Client: Which surface does the binder cover on this target, a DUF1127 domain-containing protein from Paracoccaceae?

The target sequence: MTIVTDFNVTTPSFGAALTARWTALREQMAKRALYRKTLSELQCLTGRELADLGIHRSAIRGIAYEAAFGE

The starting minibinder, 76 residues long: SKAERRRARRIPKNLRAAYVVGVKKSEARLARLLAKAEKEGASPEILAKIAKVKRRIRDSKAFIAKLEKKIEELGA

Predicted starting complex, target first:
């Protein structure tokens, strides 16, 4: 192993690398925003409103997580 | 109030839409795992991932159906 050769083994072009990082950041930020919005909305519901939707209050974090980050 | 009724209808609709997108993503992942299993052989690791994704799709579709029923009930 040489110190110099590791620097450029898989480096994409500078413009392509910036575009890829920007896209990934925008996607992650959008997912986090959706999670926070969904969780906030579910947290504001009363016990009756949650029961009407068939949702236990203990499940709201999991539901919000799946809604935002689910694959 | 009008705002409360709109919130009660909006939240399940938004949840359903998000889960539908998630199911589509999971179905695409399942297709890729199946192709990998065909190409590389169905190792125990690949089979476990396939089973996990299939379970996630099943559970998500069940929740979507539950939300659709509640949305219909709120609209009646």
């Amino acid at each position: 192993m040489t110190i110099v050769t590791d620097f450029n083994v898989t480096t994409p072009s500078f413009g392509a690398a910036l575009t890829a990082r920007w896209t990934a950041l925008r996607e992650q930020m959008a997912k986090r925003a959706l999670y926070r919005k969904t969780l906030s909305e579910l947290q504001c519901l009363t016990g009756r409103e949650l029961a009407d939707l068939g949702i236990h209050r203990s499940a709201i974090r999991g539901i919000a997580y799946e809604a935002a980050f689910g694959e | 109030s009008k705002a409360e009724r709109r919130r009660a209808r909006r939240i399940p609709k938004n949840l359903r839409a998000a889960y539908v997108v998630g199911v589509k993503k999971s179905e695409a992942r399942l297709a890729r795992l199946l192709a990998k299993a065909e190409k590389e052989g169905a190792s125990p690791e690949i089979l476990a991932k396939i089973a996990k994704v299939k379970r996630r799709i099943r559970d998500s579709k069940a929740f979507i159906a539950k939300l659709e029923k509640k949305i219909e009930e709120l609209g009646a």

Consultant: It covers a mostly helical surface in the target's C-terminal half, where leucine, isoleucine and alanine lie among acidic side chains and exposed loop backbone. The binder's first and second helices both rest against it. All structures and outcomes here come from computation, so they are plausible predictions that no measurement has confirmed.

Client: What does G22Q do in the binder's first helix?

Consultant: The variant ranks higher and becomes the parent sequence, the base for further replacements. Gly22 only grazes target Gly70 and Glu71, whereas Gln22 rests against Ala67 and Gly70 and hydrogen-bonds to their backbones. That reach probably outweighs the loss of binder Lys25's contact with target Glu71.

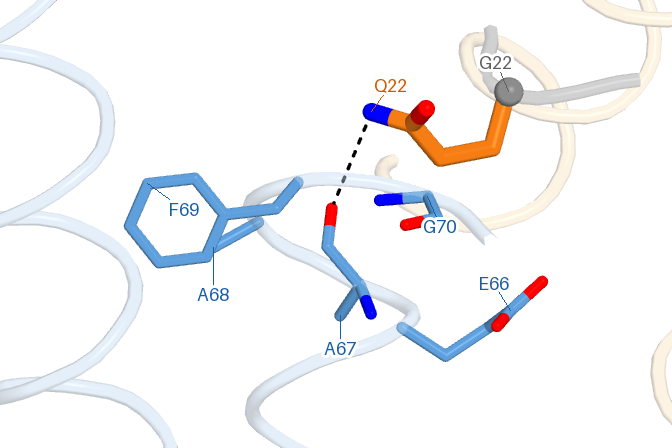
G22Q near target Glu66 through Gly70, with the old side chain gray, the new one orange and target residues blue. Each close-up shows one of several predicted models, with close polar atoms joined by dashes; the discussion ignores those that don't recur across predictions.

Client: And L15E, on the same helix?

Consultant: It ranks far lower. Binder Leu15 sits against target Ile63, and with glutamate there is no reliable predicted complex. Burying a charge against a hydrophobic side chain is the likely cost.

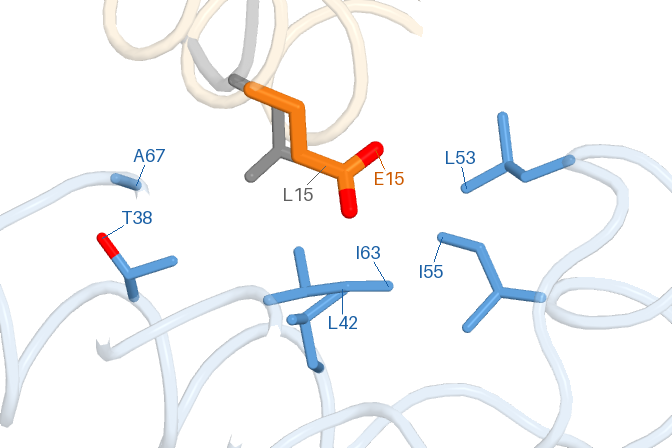
L15E overlaid on the parent pose, near target Leu42, Leu53, Ile55 and Ile63.

Client: How does Y19G fare, a turn further along?

Consultant: Far lower than the parent sequence. Binder Tyr19 lies across target Ile63, Glu66 and Ala67 and hydrogen-bonds to the Ile63 backbone. Glycine has no side chain to do either job, which may be why the binder's placement becomes uncertain.

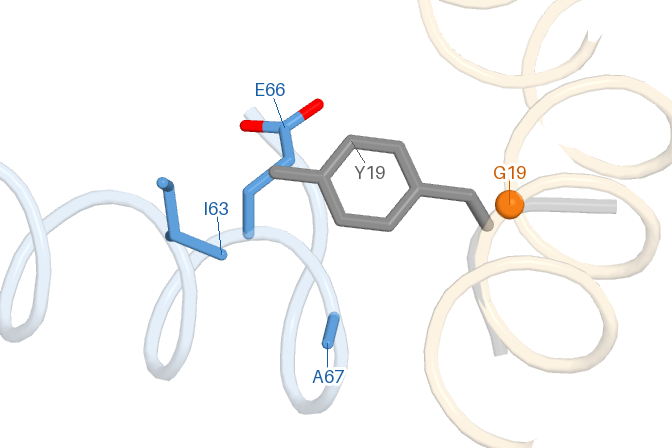
Y19G overlaid on the parent pose, with target Ile63, Glu66 and Ala67.

Client: Suppose A18F in the first helix comes with R56H in the second?

Consultant: The pair ranks far lower, with no dependable pose. In the parent sequence, Ala18 meets target Ala67, while Arg56 forms a salt bridge with target Glu66 and a hydrogen bond to the Glu71 backbone. Phenylalanine may crowd the site, or histidine may fall short of those partners; the effects cannot be separated.

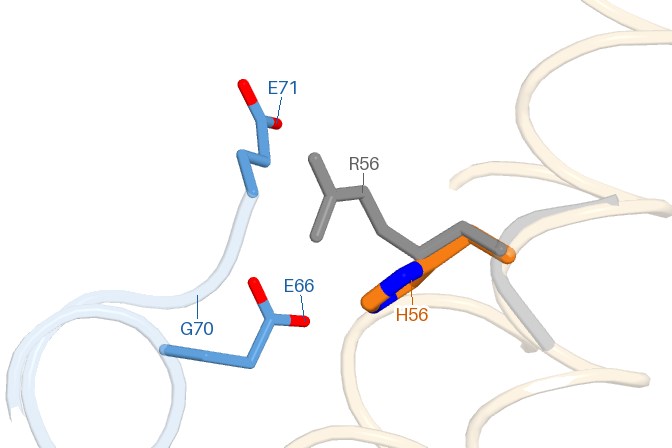
R56H overlaid on the parent pose, with target Glu66, Gly70 and Glu71.

Client: What about E4L with Y19F, both in the first helix?

Consultant: This variant ranks lower. Leu4 removes a negative charge near target Glu49 but finds no lasting contact. Phe19 still covers target Ile63, Glu66 and Ala67, yet lacks the hydroxyl for the backbone hydrogen bond. That loss is a plausible cause, though E4L may contribute.

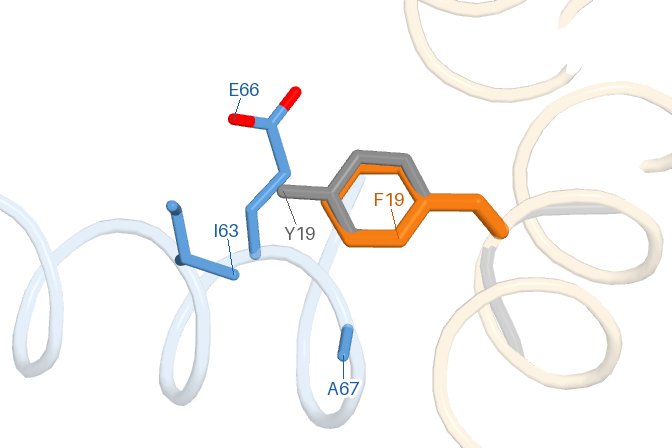
Y19F beside target Ile63, Glu66 and Ala67.

Client: What happens with R56K alone?

Consultant: The rank is about the same, so the parent sequence keeps arginine. Lys56 hydrogen-bonds to the backbone of target Gly70 in place of arginine's contacts with Glu66 and Glu71. Either long, positive side chain seems to suit the target's acidic end.

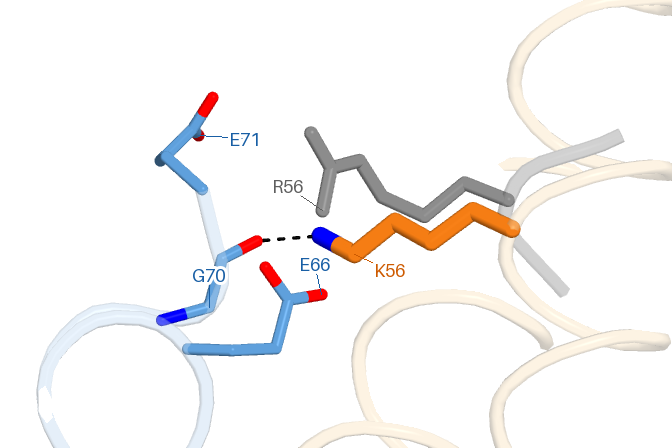
R56K beside target Glu66, Gly70 and Glu71.

Client: And R56K together with K66I, further along the second helix?

Consultant: That ranks far lower, and the binder has no clear placement. Since R56K alone is neutral, suspicion falls on K66I or the combination. Binder Lys66 only brushes target Leu53 and Gly54, so its contacts do not explain so large a drop.

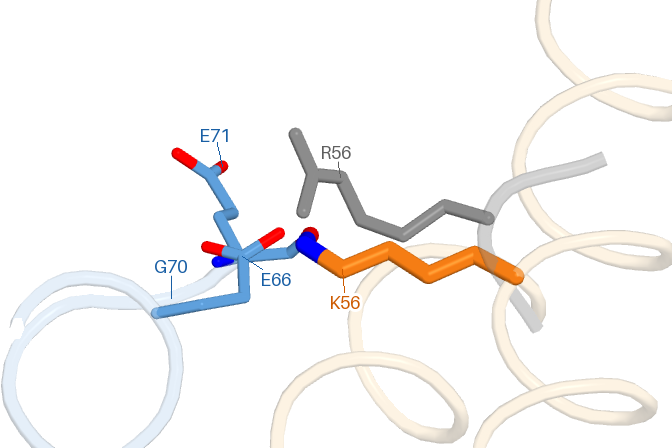
R56K in the paired variant, with target Glu66, Gly70 and Glu71.

Client: Where does I11N with Y19I land?

Consultant: Far lower, and in a different pose. On the first helix, Ile11 leans on target Glu41 and Leu45; Asn11 instead has a backbone hydrogen bond with Glu41. Ile19 meets target Leu53, away from the tyrosine's site. The original side chains may hold the helix in register, but neither replacement is isolated here.

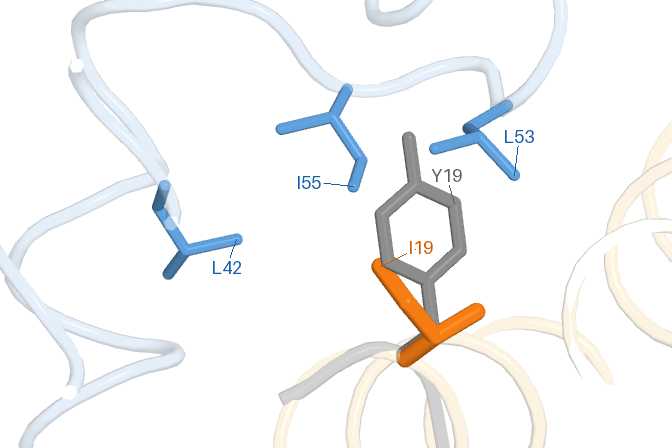
Y19I with the old binder overlaid on the new pose, near target Leu42, Leu53 and Ile55.

Client: What does Q22E do?

Consultant: It ranks far lower, leaving no trustworthy pose. Glutamate is about glutamine's size, but cannot donate hydrogen bonds to the backbone of target Ala67 and Gly70. Its charge probably also repels the nearby acidic residues.

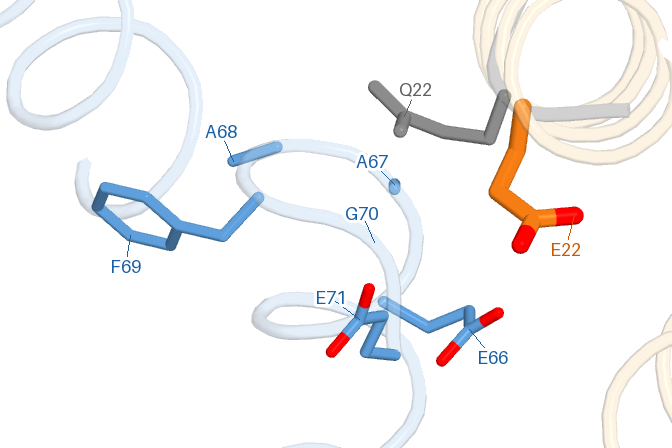
Q22E overlaid on the parent pose, with target Glu66 through Glu71.

Client: How about K70I, late in the binder's second helix?

Consultant: This too ranks far lower. Lys70 lies against target Asp52 and Leu53 and hydrogen-bonds to the Asp52 backbone. Isoleucine offers neither a polar tip nor a positive charge, which may explain why no convincing complex emerges.

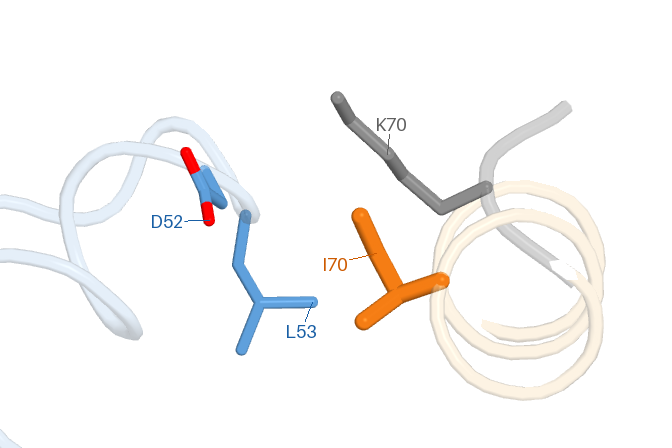
K70I beside target Asp52 and Leu53.

Client: What comes of N14W and A18I in the first helix?

Consultant: A far lower rank and an unresolved pose. Binder Asn14 skims target Lys37 and Glu41, and Ala18 fits against target Ala67. Both replacements add bulk, so crowding is plausible. Both variants that enlarge Ala18 do badly, although each carries another replacement.

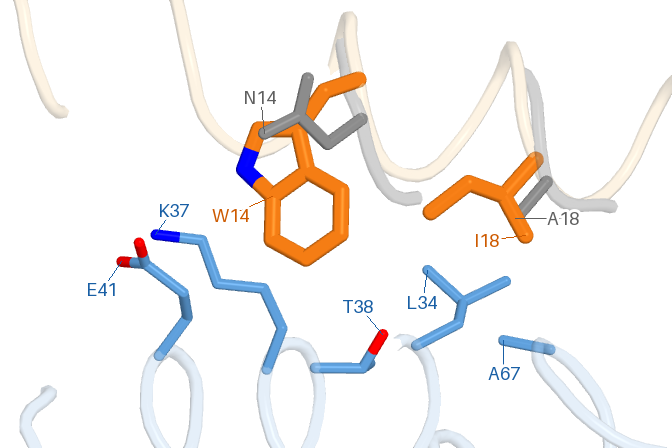
A18I and N14W near target Lys37, Thr38, Glu41 and Ala67.

Client: And F63L in the second helix?

Consultant: It ranks lower. Binder Phe63 presses against target Ile55 and Ile63, while the smaller leucine scarcely reaches Leu53 and Ile63. Binder Lys70 also trades its backbone hydrogen bond with target Asp52 for a salt bridge. The ring appears to fill this hydrophobic patch better.

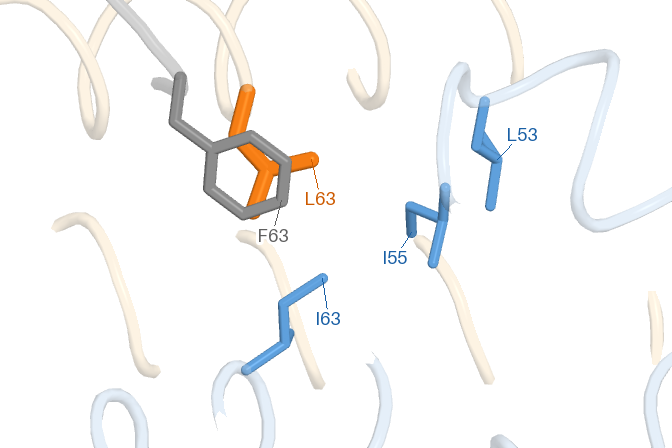
F63L among target Leu53, Ile55 and Ile63.

Client: What if R56K is paired with K66Q?

Consultant: The variant ranks higher, and both replacements enter the parent sequence. Gln66 hydrogen-bonds to the backbone of target Leu53, where lysine makes only glancing contact. Lys56 retains arginine's links to target Glu66 and Glu71 and adds a hydrogen bond to the Gly70 backbone. As R56K alone changes little, the gain probably comes from glutamine or the pairing.

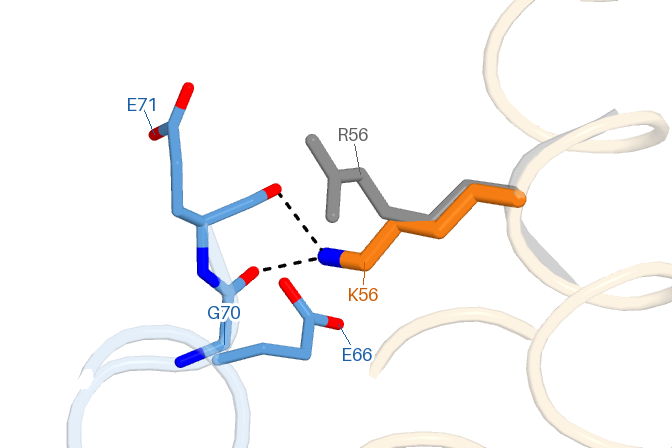
R56K in this pairing, with target Glu66, Gly70 and Glu71.

Client: How does K52R, also in the second helix, compare?

Consultant: It ranks about level and is not kept. Neither lysine nor arginine at this binder position stays in contact with the target, and the charge is unchanged.

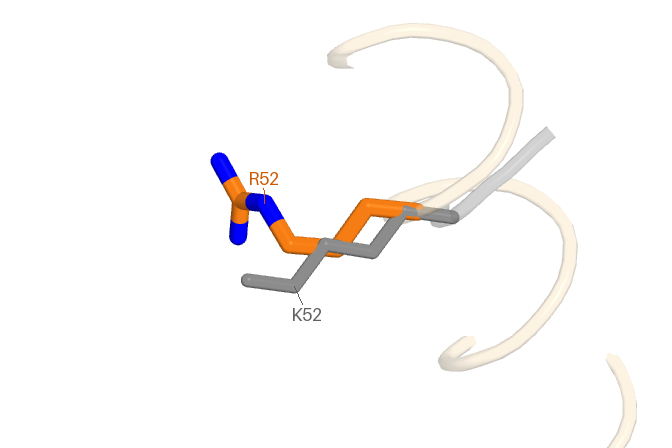
K52R, with no target residue close enough to draw.

Client: What about E4L with K56M?

Consultant: Together they rank far lower, without a credible pose. Binder Glu4 hardly reaches target Glu49, whereas Lys56 engages Glu66, Gly70 and Glu71. Methionine has similar length but lacks lysine's charged, hydrogen-bonding tip. That is a likely cause, though E4L is present in another lower-ranking variant and cannot be cleared.

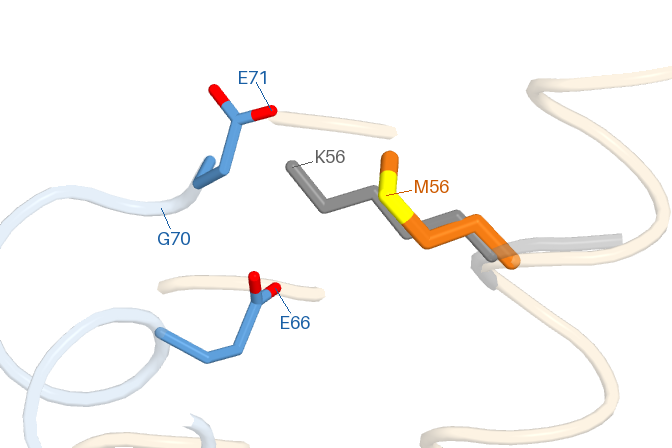
K56M overlaid on the parent pose, with target Glu66, Gly70 and Glu71.

Client: What does P12I do in the first helix?

Consultant: It ranks higher and joins the parent sequence. Like proline, Ile12 touches target Leu53. Elsewhere, binder Asn14 gains a hydrogen bond to target Glu41, and binder Leu67 settles onto Leu53. Meanwhile, Tyr19 loses its hydrogen bond to the target's Ile63 backbone, and Lys56 its salt bridge with Glu66. Replacing rigid proline may let the helix seat better, though these mixed changes leave the cause open.

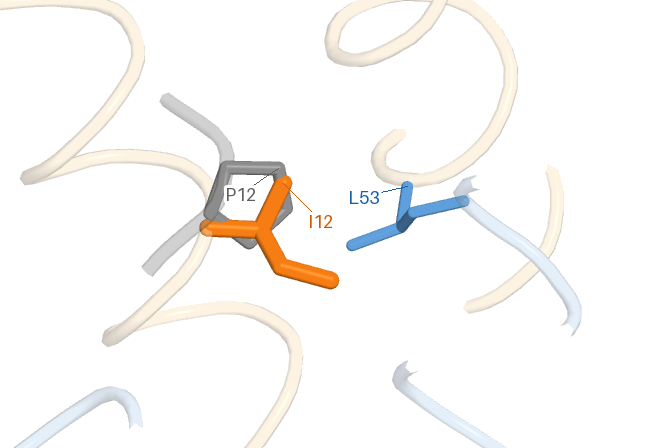
P12I beside target Leu53.

Client: And R7I, earlier in that helix?

Consultant: The rank is essentially unchanged, and Arg7 stays. Arginine forms a salt bridge with target Glu49 and a hydrogen bond to the Cys44 backbone, while isoleucine makes no persistent contact. Those polar links apparently add little, perhaps because water competes for them.

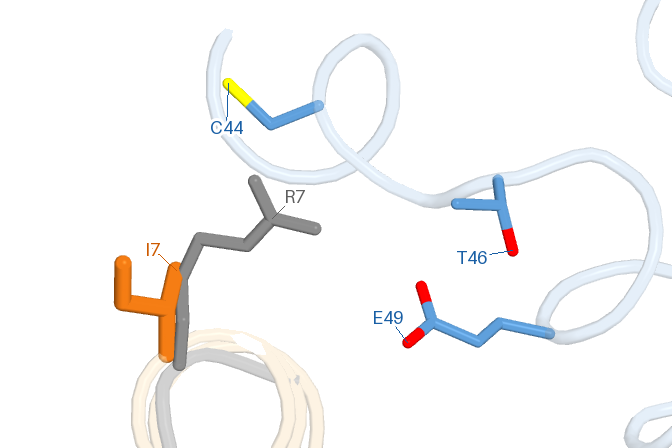
R7I near target Cys44, Thr46 and Glu49.

Client: Which design comes out best overall?

Consultant: The one carrying P12I, G22Q, R56K and K66Q. It ranks far higher than the start, and its interface is predicted with confidence.

Its sequence: SKAERRRARRIIKNLRAAYVVQVKKSEARLARLLAKAEKEGASPEILAKIAKVKRKIRDSKAFIAQLEKKIEELGA

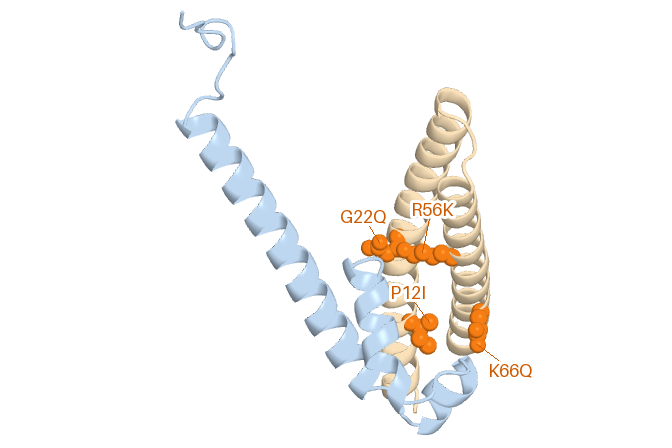
The final complex, with the target pale blue, the binder pale orange and side chains that differ from the start as orange spheres.

Client: So what does this target want from a binder?

Consultant: The predictions favor a hydrophobic center: binder Leu15, Tyr19 and Phe63 around target Ile63, with Ile12 and Leu67 on target Leu53 and Ile11 on Leu45. Aromatic rings appear to suit positions 19 and 63, and in the final design Tyr19 also hydrogen-bonds to target Glu66. Binder position 18 probably needs to stay small.

Around that center, they favor side chains that hydrogen-bond to exposed target backbone or complement its acids: glutamine at binder positions 22 and 66, lysine or arginine at 56, and lysine at 70. Positions 7 and 52 tolerate the replacements tried. The predictions argue against glutamate at 15 or 22, shrinking the rings, and isoleucine at 70. Hydrophobic replacements at 56 and 66 also look unfavorable, though that evidence comes only from paired changes.